# Mutating a nanobody against a ribosomal RNA adenine dimethylase

Our target was the ribosomal RNA adenine dimethylase from Rhodococcus.

Target sequence: MTSNQNNNWQFAKAVLRKPFTIGAIAPSSVPVAAELAAVVPNEGAPVVVELGPGTGSVSDAISARLPTGGRHIAVEVDGDLAAHLRRTRPRVETIWGDACDLTGLLDAVGVDRVDAIVCALPWSLIDGERQCAILGQIAEVLIRDGHVSVLAYPHAHWLPRARDFRIALRGKFTEVVRSPVVWRNAPPAVVYRCGQSMSRAISL

Starting nanobody, numbered sequentially along the chain: QLQLVESGGGLVQAGGSLRLSCTASGSFNMSGWFRQGPGKEREFVAVIFPNPRFRYYVDSVKGRFTISRDNAKNTLYLQMNSLKSEDTAVYYCAAINLDGDDYDYWGKGTRVTVSS

Predicted starting complex, target first:
Amino acid sequence: MTSNQNNNWQFAKAVLRKPFTIGAIAPSSVPVAAELAAVVPNEGAPVVVELGPGTGSVSDAISARLPTGGRHIAVEVDGDLAAHLRRTRPRVETIWGDACDLTGLLDAVGVDRVDAIVCALPWSLIDGERQCAILGQIAEVLIRDGHVSVLAYPHAHWLPRARDFRIALRGKFTEVVRSPVVWRNAPPAVVYRCGQSMSRAISL
Amino acid sequence: QLQLVESGGGLVQAGGSLRLSCTASGSFNMSGWFRQGPGKEREFVAVIFPNPRFRYYVDSVKGRFTISRDNAKNTLYLQMNSLKSEDTAVYYCAAINLDGDDYDYWGKGTRVTVSS
């Protein structure tokens, strides 16, 4: 086990055990997972990408909406979590990889564009350079009328990385809509629904 | 425009207590306390939601500090017990309406000095 992979696993354990520490990330509740999955089309044969699936609670909500013939691709940076998801949700196409390389990871499985992206990454724990890189990848692969859903925690609202993320998000998408607070989650959560990528608008 | 005014700062000996207040010019939704020590960046201390069962603290103050609010007075409180020299800082209150725009409101701060 490399020191980097060991650090990621120890961090994931700490986050799951201390959900009330500022900046902490907990497994998504059923209501939060449903709110995140609401961007998944329920008709046709959509290609849906999930970023940061963790233990799979959001993956289950995506599966419940995904029509027959759709593809569900999950990108997970933690090798142990990726192996766990592959084992427990075999119908999810799980890629062990970094969301910063999303375009390349999707190319490797024959995917150019995606219809929706569901993102539960711990943005408040990701530095601004990486935040921008991942958002750029999302904007690159999302179809013009596609949406991305993004998990956020209001208790972390004032942290510099959370603020930087909200600025970066509104810099990449012309449509950014925040959900009401989902109180049936620990900690309380919101979901941003984003569309009309600025990169896509320039391409047209 | 929502205005926030902090009070209750001062000089206190280590082990002592202070209660900070933040009075708002109108109603607010989610609110919290931040602090900036000498030569340091501003850091999160505590936050309280409209449902006060949801309160969150930085680890260094857990068990010593309690955030609370009085909606009738549009006032946010921070009860600080068992104060340590590292708690010396300018304390700021902040507020946002979760159901409105993302505009943040900040007070001008109140100074807390903990002497040994």

All structures and binding effects here were computed rather than measured, and may be mistaken.

## 1. p.Asp99Tyr

We began with the binder mutation p.Asp99Tyr, which ranked lower than the starting design, our incumbent. Asp99 had only grazed the target's Arg178, and the mutant could not be placed reliably. Losing a negative charge near arginine may have mattered, but so faint a contact explained little.

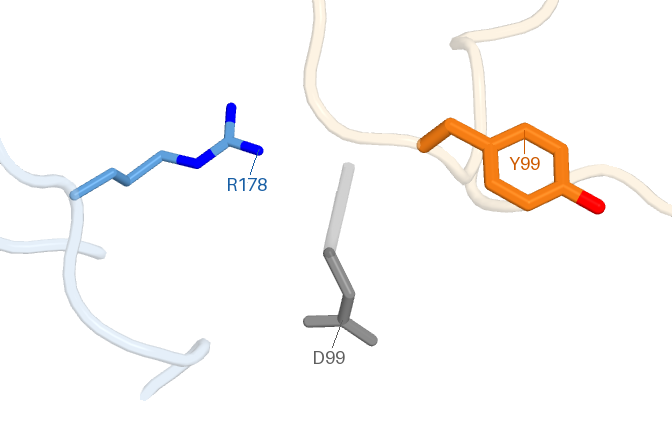
The p.Asp99Tyr mutant is overlaid on the incumbent near Arg178, with the old side chain gray, the new one orange and the target blue. Each close-up shows one of several predicted models, with close polar atoms joined by dashes; only those that persist from model to model count as bonds in the text.

## 2. p.Met30Arg

Next came p.Met30Arg, which was predicted to diminish binding. The binder's Met30 had rested against the target's Pro154 and Trp158, and with arginine no dependable arrangement emerged. A charged group was probably a poor partner for those largely nonpolar rings.

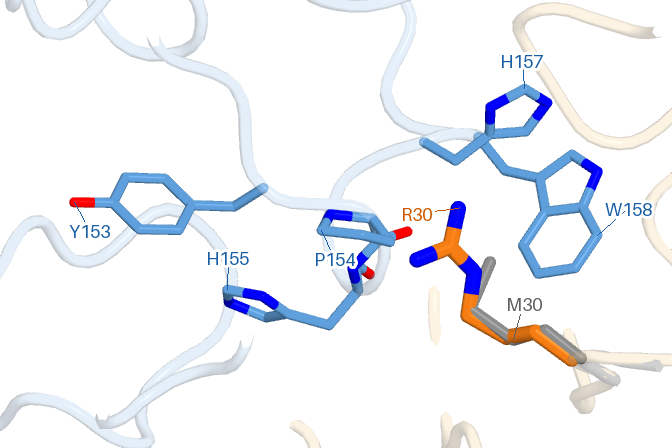
Here p.Met30Arg is overlaid on the incumbent beside target Pro154, His155 and Trp158.

## 3. p.Tyr56Val

The calculation disfavored p.Tyr56Val. The binder's tyrosine had lain against target His155, Pro187 and Pro188. The mutant's placement was uncertain, but a short, branched valine plausibly lacked the reach to cover that surface.

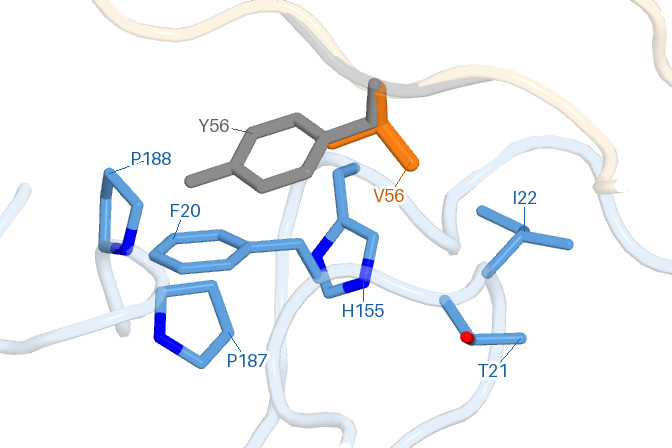
An overlay on the incumbent shows p.Tyr56Val near target His155, Pro187 and Pro188.

## 4. p.Phe49Asn

The p.Phe49Asn mutant was expected to be a weaker binder. Phe49 had nestled among the target's Pro154, His155, Trp183 and Pro188, whereas the mutant gave no trustworthy complex. A small polar amide would likely pay to shed its water there and recover little through packing.

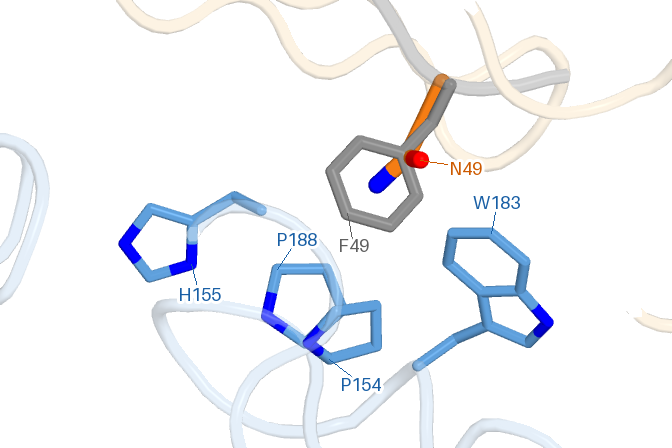
The p.Phe49Asn mutant is superimposed on the incumbent among target Pro154, His155, Trp183 and Pro188.

## 5. p.Asp102Asn

With p.Asp102Asn, the design ranked lower. The binder's Asp102 had formed salt bridges with target Arg170 and Arg178; the new contacts could not be established. Asparagine has nearly the same shape, so it presumably surrendered the charge attraction and offered nothing in exchange.

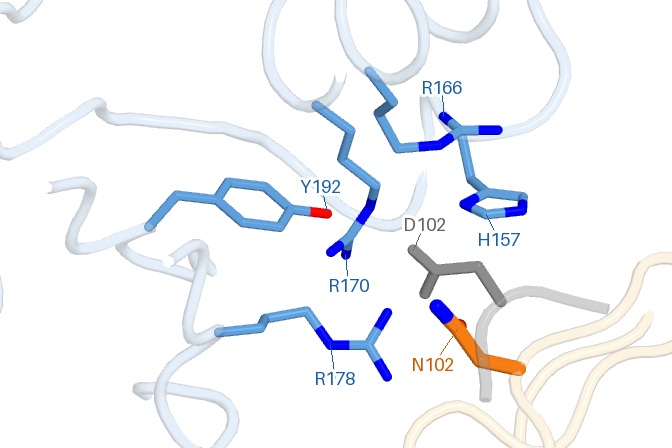
Here p.Asp102Asn is laid over the incumbent near target Arg166, Arg170 and Arg178.

## 6. p.Met30Val

The mutation p.Met30Val was disfavored by the calculation. It left the binder's orientation unsettled. Valine kept the position hydrophobic, but may have been too short to span the target's Pro154 and Trp158 as methionine had.

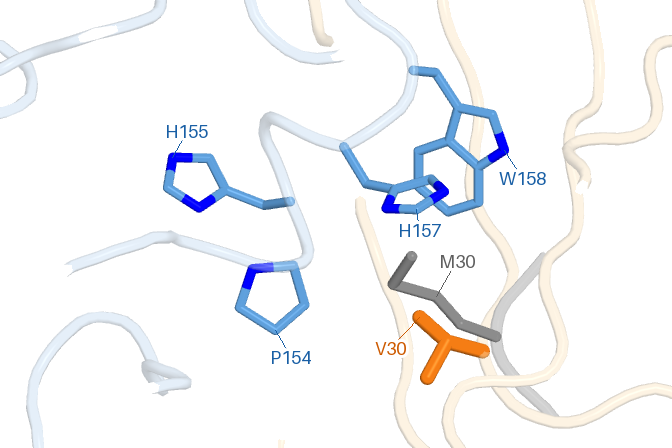
The p.Met30Val site is shown with target Pro154, His155, His157 and Trp158.

## 7. p.Met30Phe

At the same position, p.Met30Phe was predicted to diminish binding. No reliable contacts replaced those of methionine with target Pro154 and Trp158. Phenylalanine offered ample nonpolar surface, which suggested that shape or flexibility also counted here.

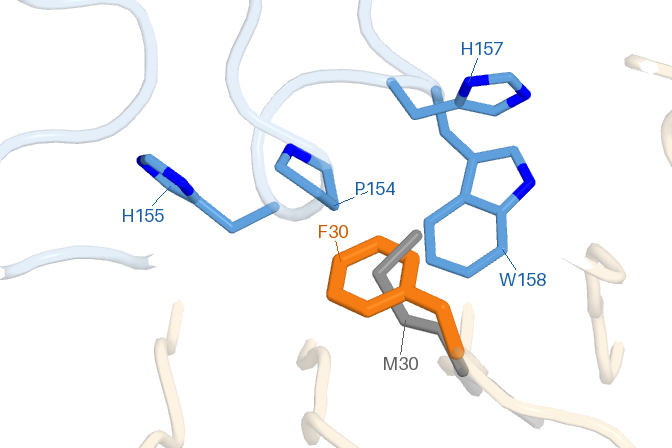
Target Pro154, His155, His157 and Trp158 are drawn around p.Met30Phe.

## 8. p.Tyr56Gln

The p.Tyr56Gln mutant ranked lower than the incumbent. How it would sit on the target remained unclear. Glutamine reaches farther than valine, yet neither has a flat ring, so tyrosine's broad face was perhaps what suited target His155, Pro187 and Pro188.

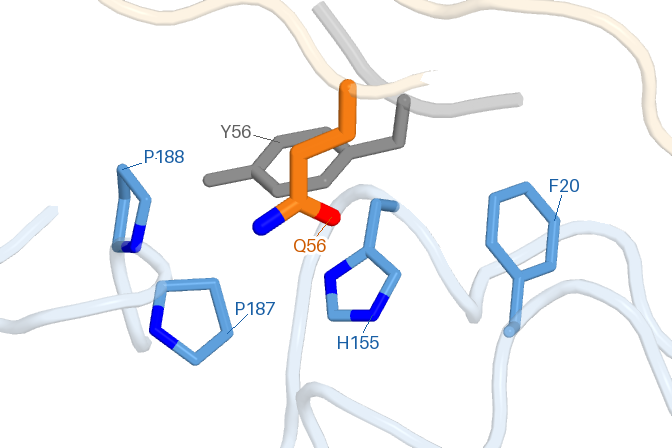
The p.Tyr56Gln site appears with target Phe20, His155, Pro187 and Pro188.

## 9. p.Ser31Val

With p.Ser31Val, predicted binding was essentially unchanged, and the incumbent stayed. Serine and valine alike merely brushed the target's Trp158. The added hydrophobic surface apparently found too little to press against.

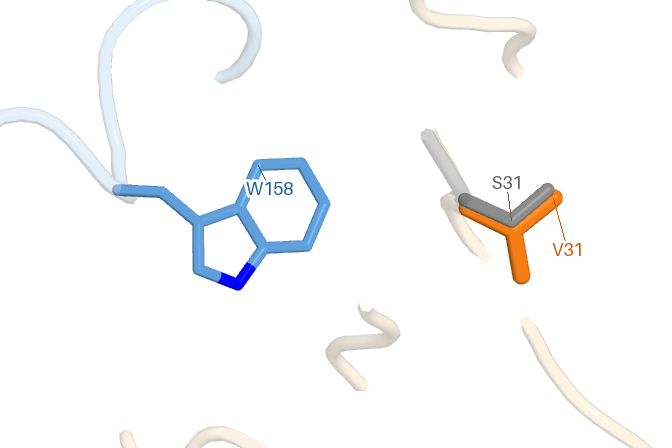
The p.Ser31Val site is shown beside target Trp158.

## 10. p.Pro52Ser

A weaker binder was expected from p.Pro52Ser. Pro52 had made no lasting contact with the target and the mutant had no clear placement, so contacts did not explain this result. Proline might have stiffened the binder loop between Phe49 and Phe54, both of which touched the target.

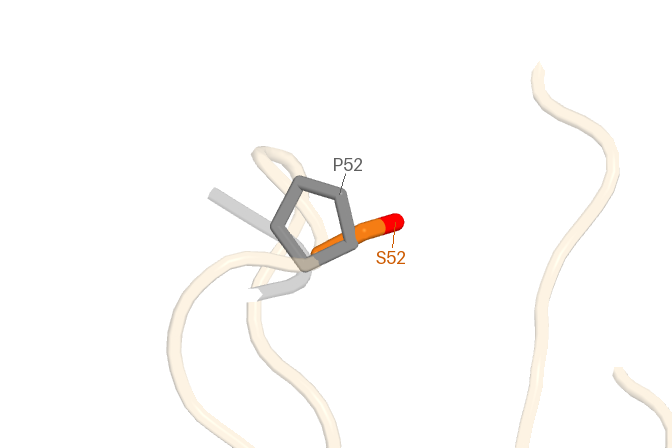
The p.Pro52Ser mutant is overlaid on the incumbent, with no target residue near enough to draw.

## 11. p.Leu98Pro

Then came p.Leu98Pro, which the calculation disfavored. The binder's Leu98 had leaned on target Val181 and hydrogen-bonded through its backbone to Arg178. The mutant's geometry was uncertain, but proline restricts the backbone and lacks an amide hydrogen, so it could have disrupted that arrangement.

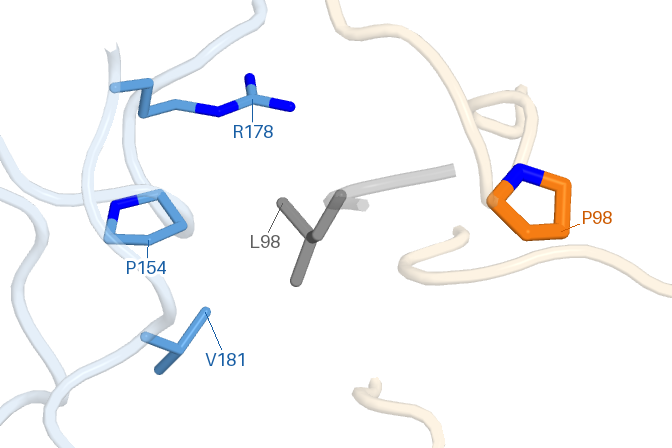
An overlay on the incumbent places p.Leu98Pro near target Pro154, Arg178 and Val181.

## 12. p.Met30Tyr

The p.Met30Tyr mutant ranked lower. Like the earlier substitutions here, it yielded no convincing complex. Charged, branched and aromatic replacements had all lost ground, suggesting that the target's Pro154 and Trp158 suited a slender, flexible, nonpolar chain.

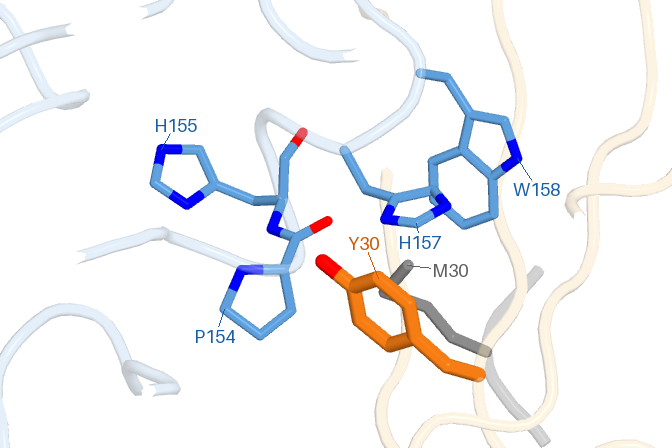
The p.Met30Tyr site is drawn with target Pro154, His155, His157 and Trp158.

## 13. p.Gly100Asp

The mutation p.Gly100Asp was predicted to diminish binding, leaving the starting design as incumbent. The backbone of Gly100 had hydrogen-bonded to target Arg178, and the mutant could not be positioned with confidence. Although aspartate can attract arginine, this loop may have needed the backbone freedom of glycine.

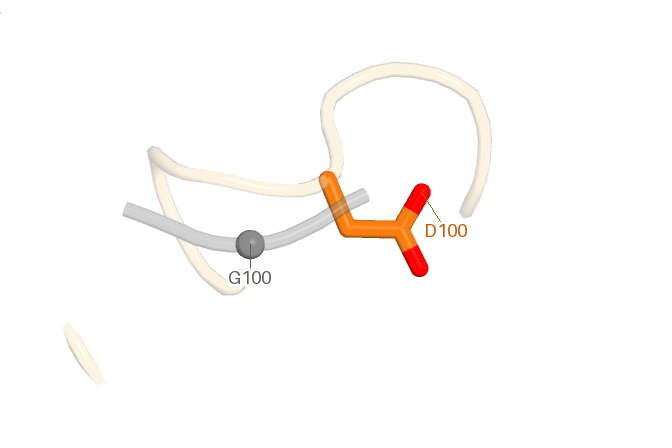
The p.Gly100Asp site appears alone, with no target residue close enough to draw.

## 14. p.Phe49Leu

The p.Phe49Leu mutant was expected to be a far stronger binder, and it became the incumbent. Leucine touched the same target residues as phenylalanine: Pro154, His155, Trp183 and Pro188.

The differences lay elsewhere. The binder's Val47 gained contact with target Trp158, and its Pro50 with Trp183. Its Leu98 shifted its packing from target Val181 to Arg178, while its Tyr56 let go of Pro187 and Pro188. Perhaps a smaller side chain that stayed hydrophobic, unlike asparagine, let the surrounding interface settle more comfortably.

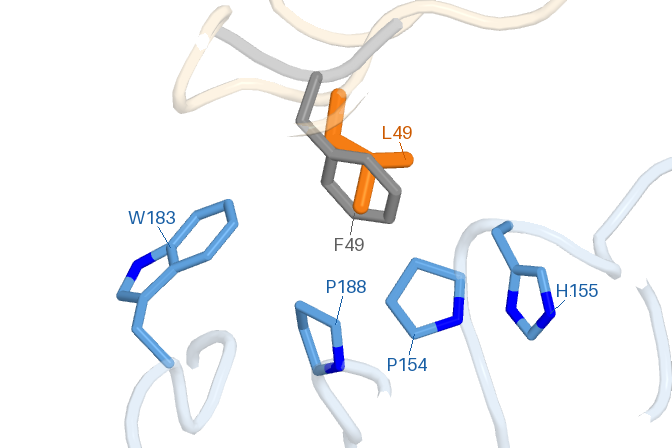
The p.Phe49Leu site is shown among target Pro154, His155, Trp183 and Pro188.

## 15. p.Asp102Trp

Added to the Leu49 incumbent, p.Asp102Trp was predicted to boost binding, and both mutations were carried forward. In that incumbent, Asp102 had formed salt bridges with target Arg166, Arg170 and Arg178. Tryptophan instead lay against Pro154, His157, Arg178 and Val190, while the binder's Ile96 lost touch with His157.

Why could the charge go this time? Exposed salt bridges compete with water, and a broad indole ring probably buried enough surface to repay their loss, which asparagine could not do.

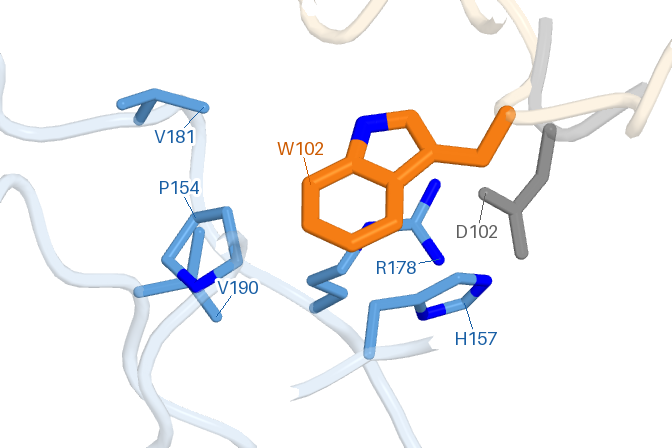
For p.Asp102Trp, the previous binder is laid onto the new complex near target Pro154, His157, Arg178 and Val190.

## 16. p.Met30Arg

On the incumbent carrying Leu49 and Trp102, p.Met30Arg ranked far lower. Met30 had still rested on target Pro154 and Trp158, and arginine again left the complex poorly defined. The changes elsewhere had apparently made this patch no more welcoming to charge.

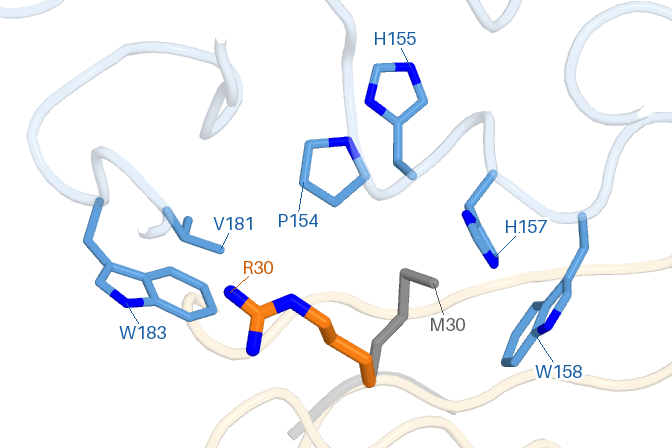
The p.Met30Arg mutant is overlaid on the incumbent near target Pro154, Trp158 and Trp183.

## 17. p.Leu49Phe

The reversion p.Leu49Phe was strongly disfavored by the calculation, so leucine stayed. In this incumbent, Leu49 had touched target His155 and Pro188, whereas phenylalanine met Pro154, Trp183 and Pro188. The binder's Tyr56 returned to target Pro187 and Pro188 but left His155, its Phe54 lost Pro188, and its Ile96 regained His157.

Leucine had now been preferred with either aspartate or tryptophan at position 102. That supported the idea that the shape of residue 49 influenced how its neighbors fitted.

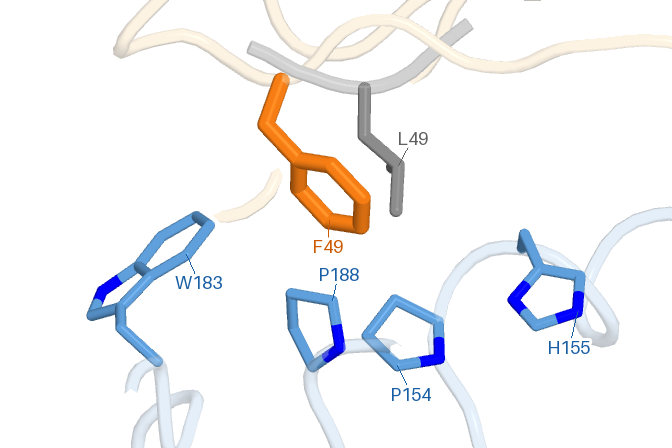
The p.Leu49Phe site appears with target Pro154, His155, Trp183 and Pro188.

## What the predictions favored

The best design overall was p.Phe49Leu/p.Asp102Trp. It ranked far higher than the start, although its interface was modelled with only moderate confidence.

Final sequence: QLQLVESGGGLVQAGGSLRLSCTASGSFNMSGWFRQGPGKEREFVAVILPNPRFRYYVDSVKGRFTISRDNAKNTLYLQMNSLKSEDTAVYYCAAINLDGDWYDYWGKGTRVTVSS

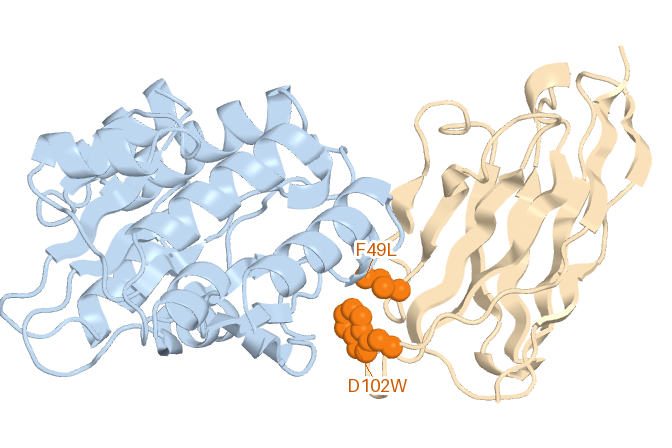
The whole final complex shows the target in pale blue, the binder in pale orange and the p.Phe49Leu/p.Asp102Trp side chains as orange spheres.

So what did this target want? The predictions favored closely fitted, largely nonpolar packing. The target's Trp158 was surrounded by the binder's Met30, Phe34, Val47, Ala94 and Ile96, with a hydrogen bond from Asp104. Its Trp183 met the binder's Asn29, Pro50 and Leu98, with a hydrogen bond from Asp99, while binder Phe54 covered target Ala186, Pro187 and Pro188. Many of those binder positions were never varied, so their preferences remained open.

Among those tested, the calculation favored flexible methionine at 30, compact hydrophobic leucine at 49, aromatic tyrosine at 56 and broad tryptophan at 102. It also favored keeping Pro52, Leu98, Asp99 and Gly100 in the loops, and was indifferent between serine and valine at 31. The changes to avoid, by these predictions, were arginine, valine or aromatic rings at 30, a polar amide or the bulkier phenylalanine at 49, loss of the ring at 56, and removal of the charge at 102 without new packing to pay for it.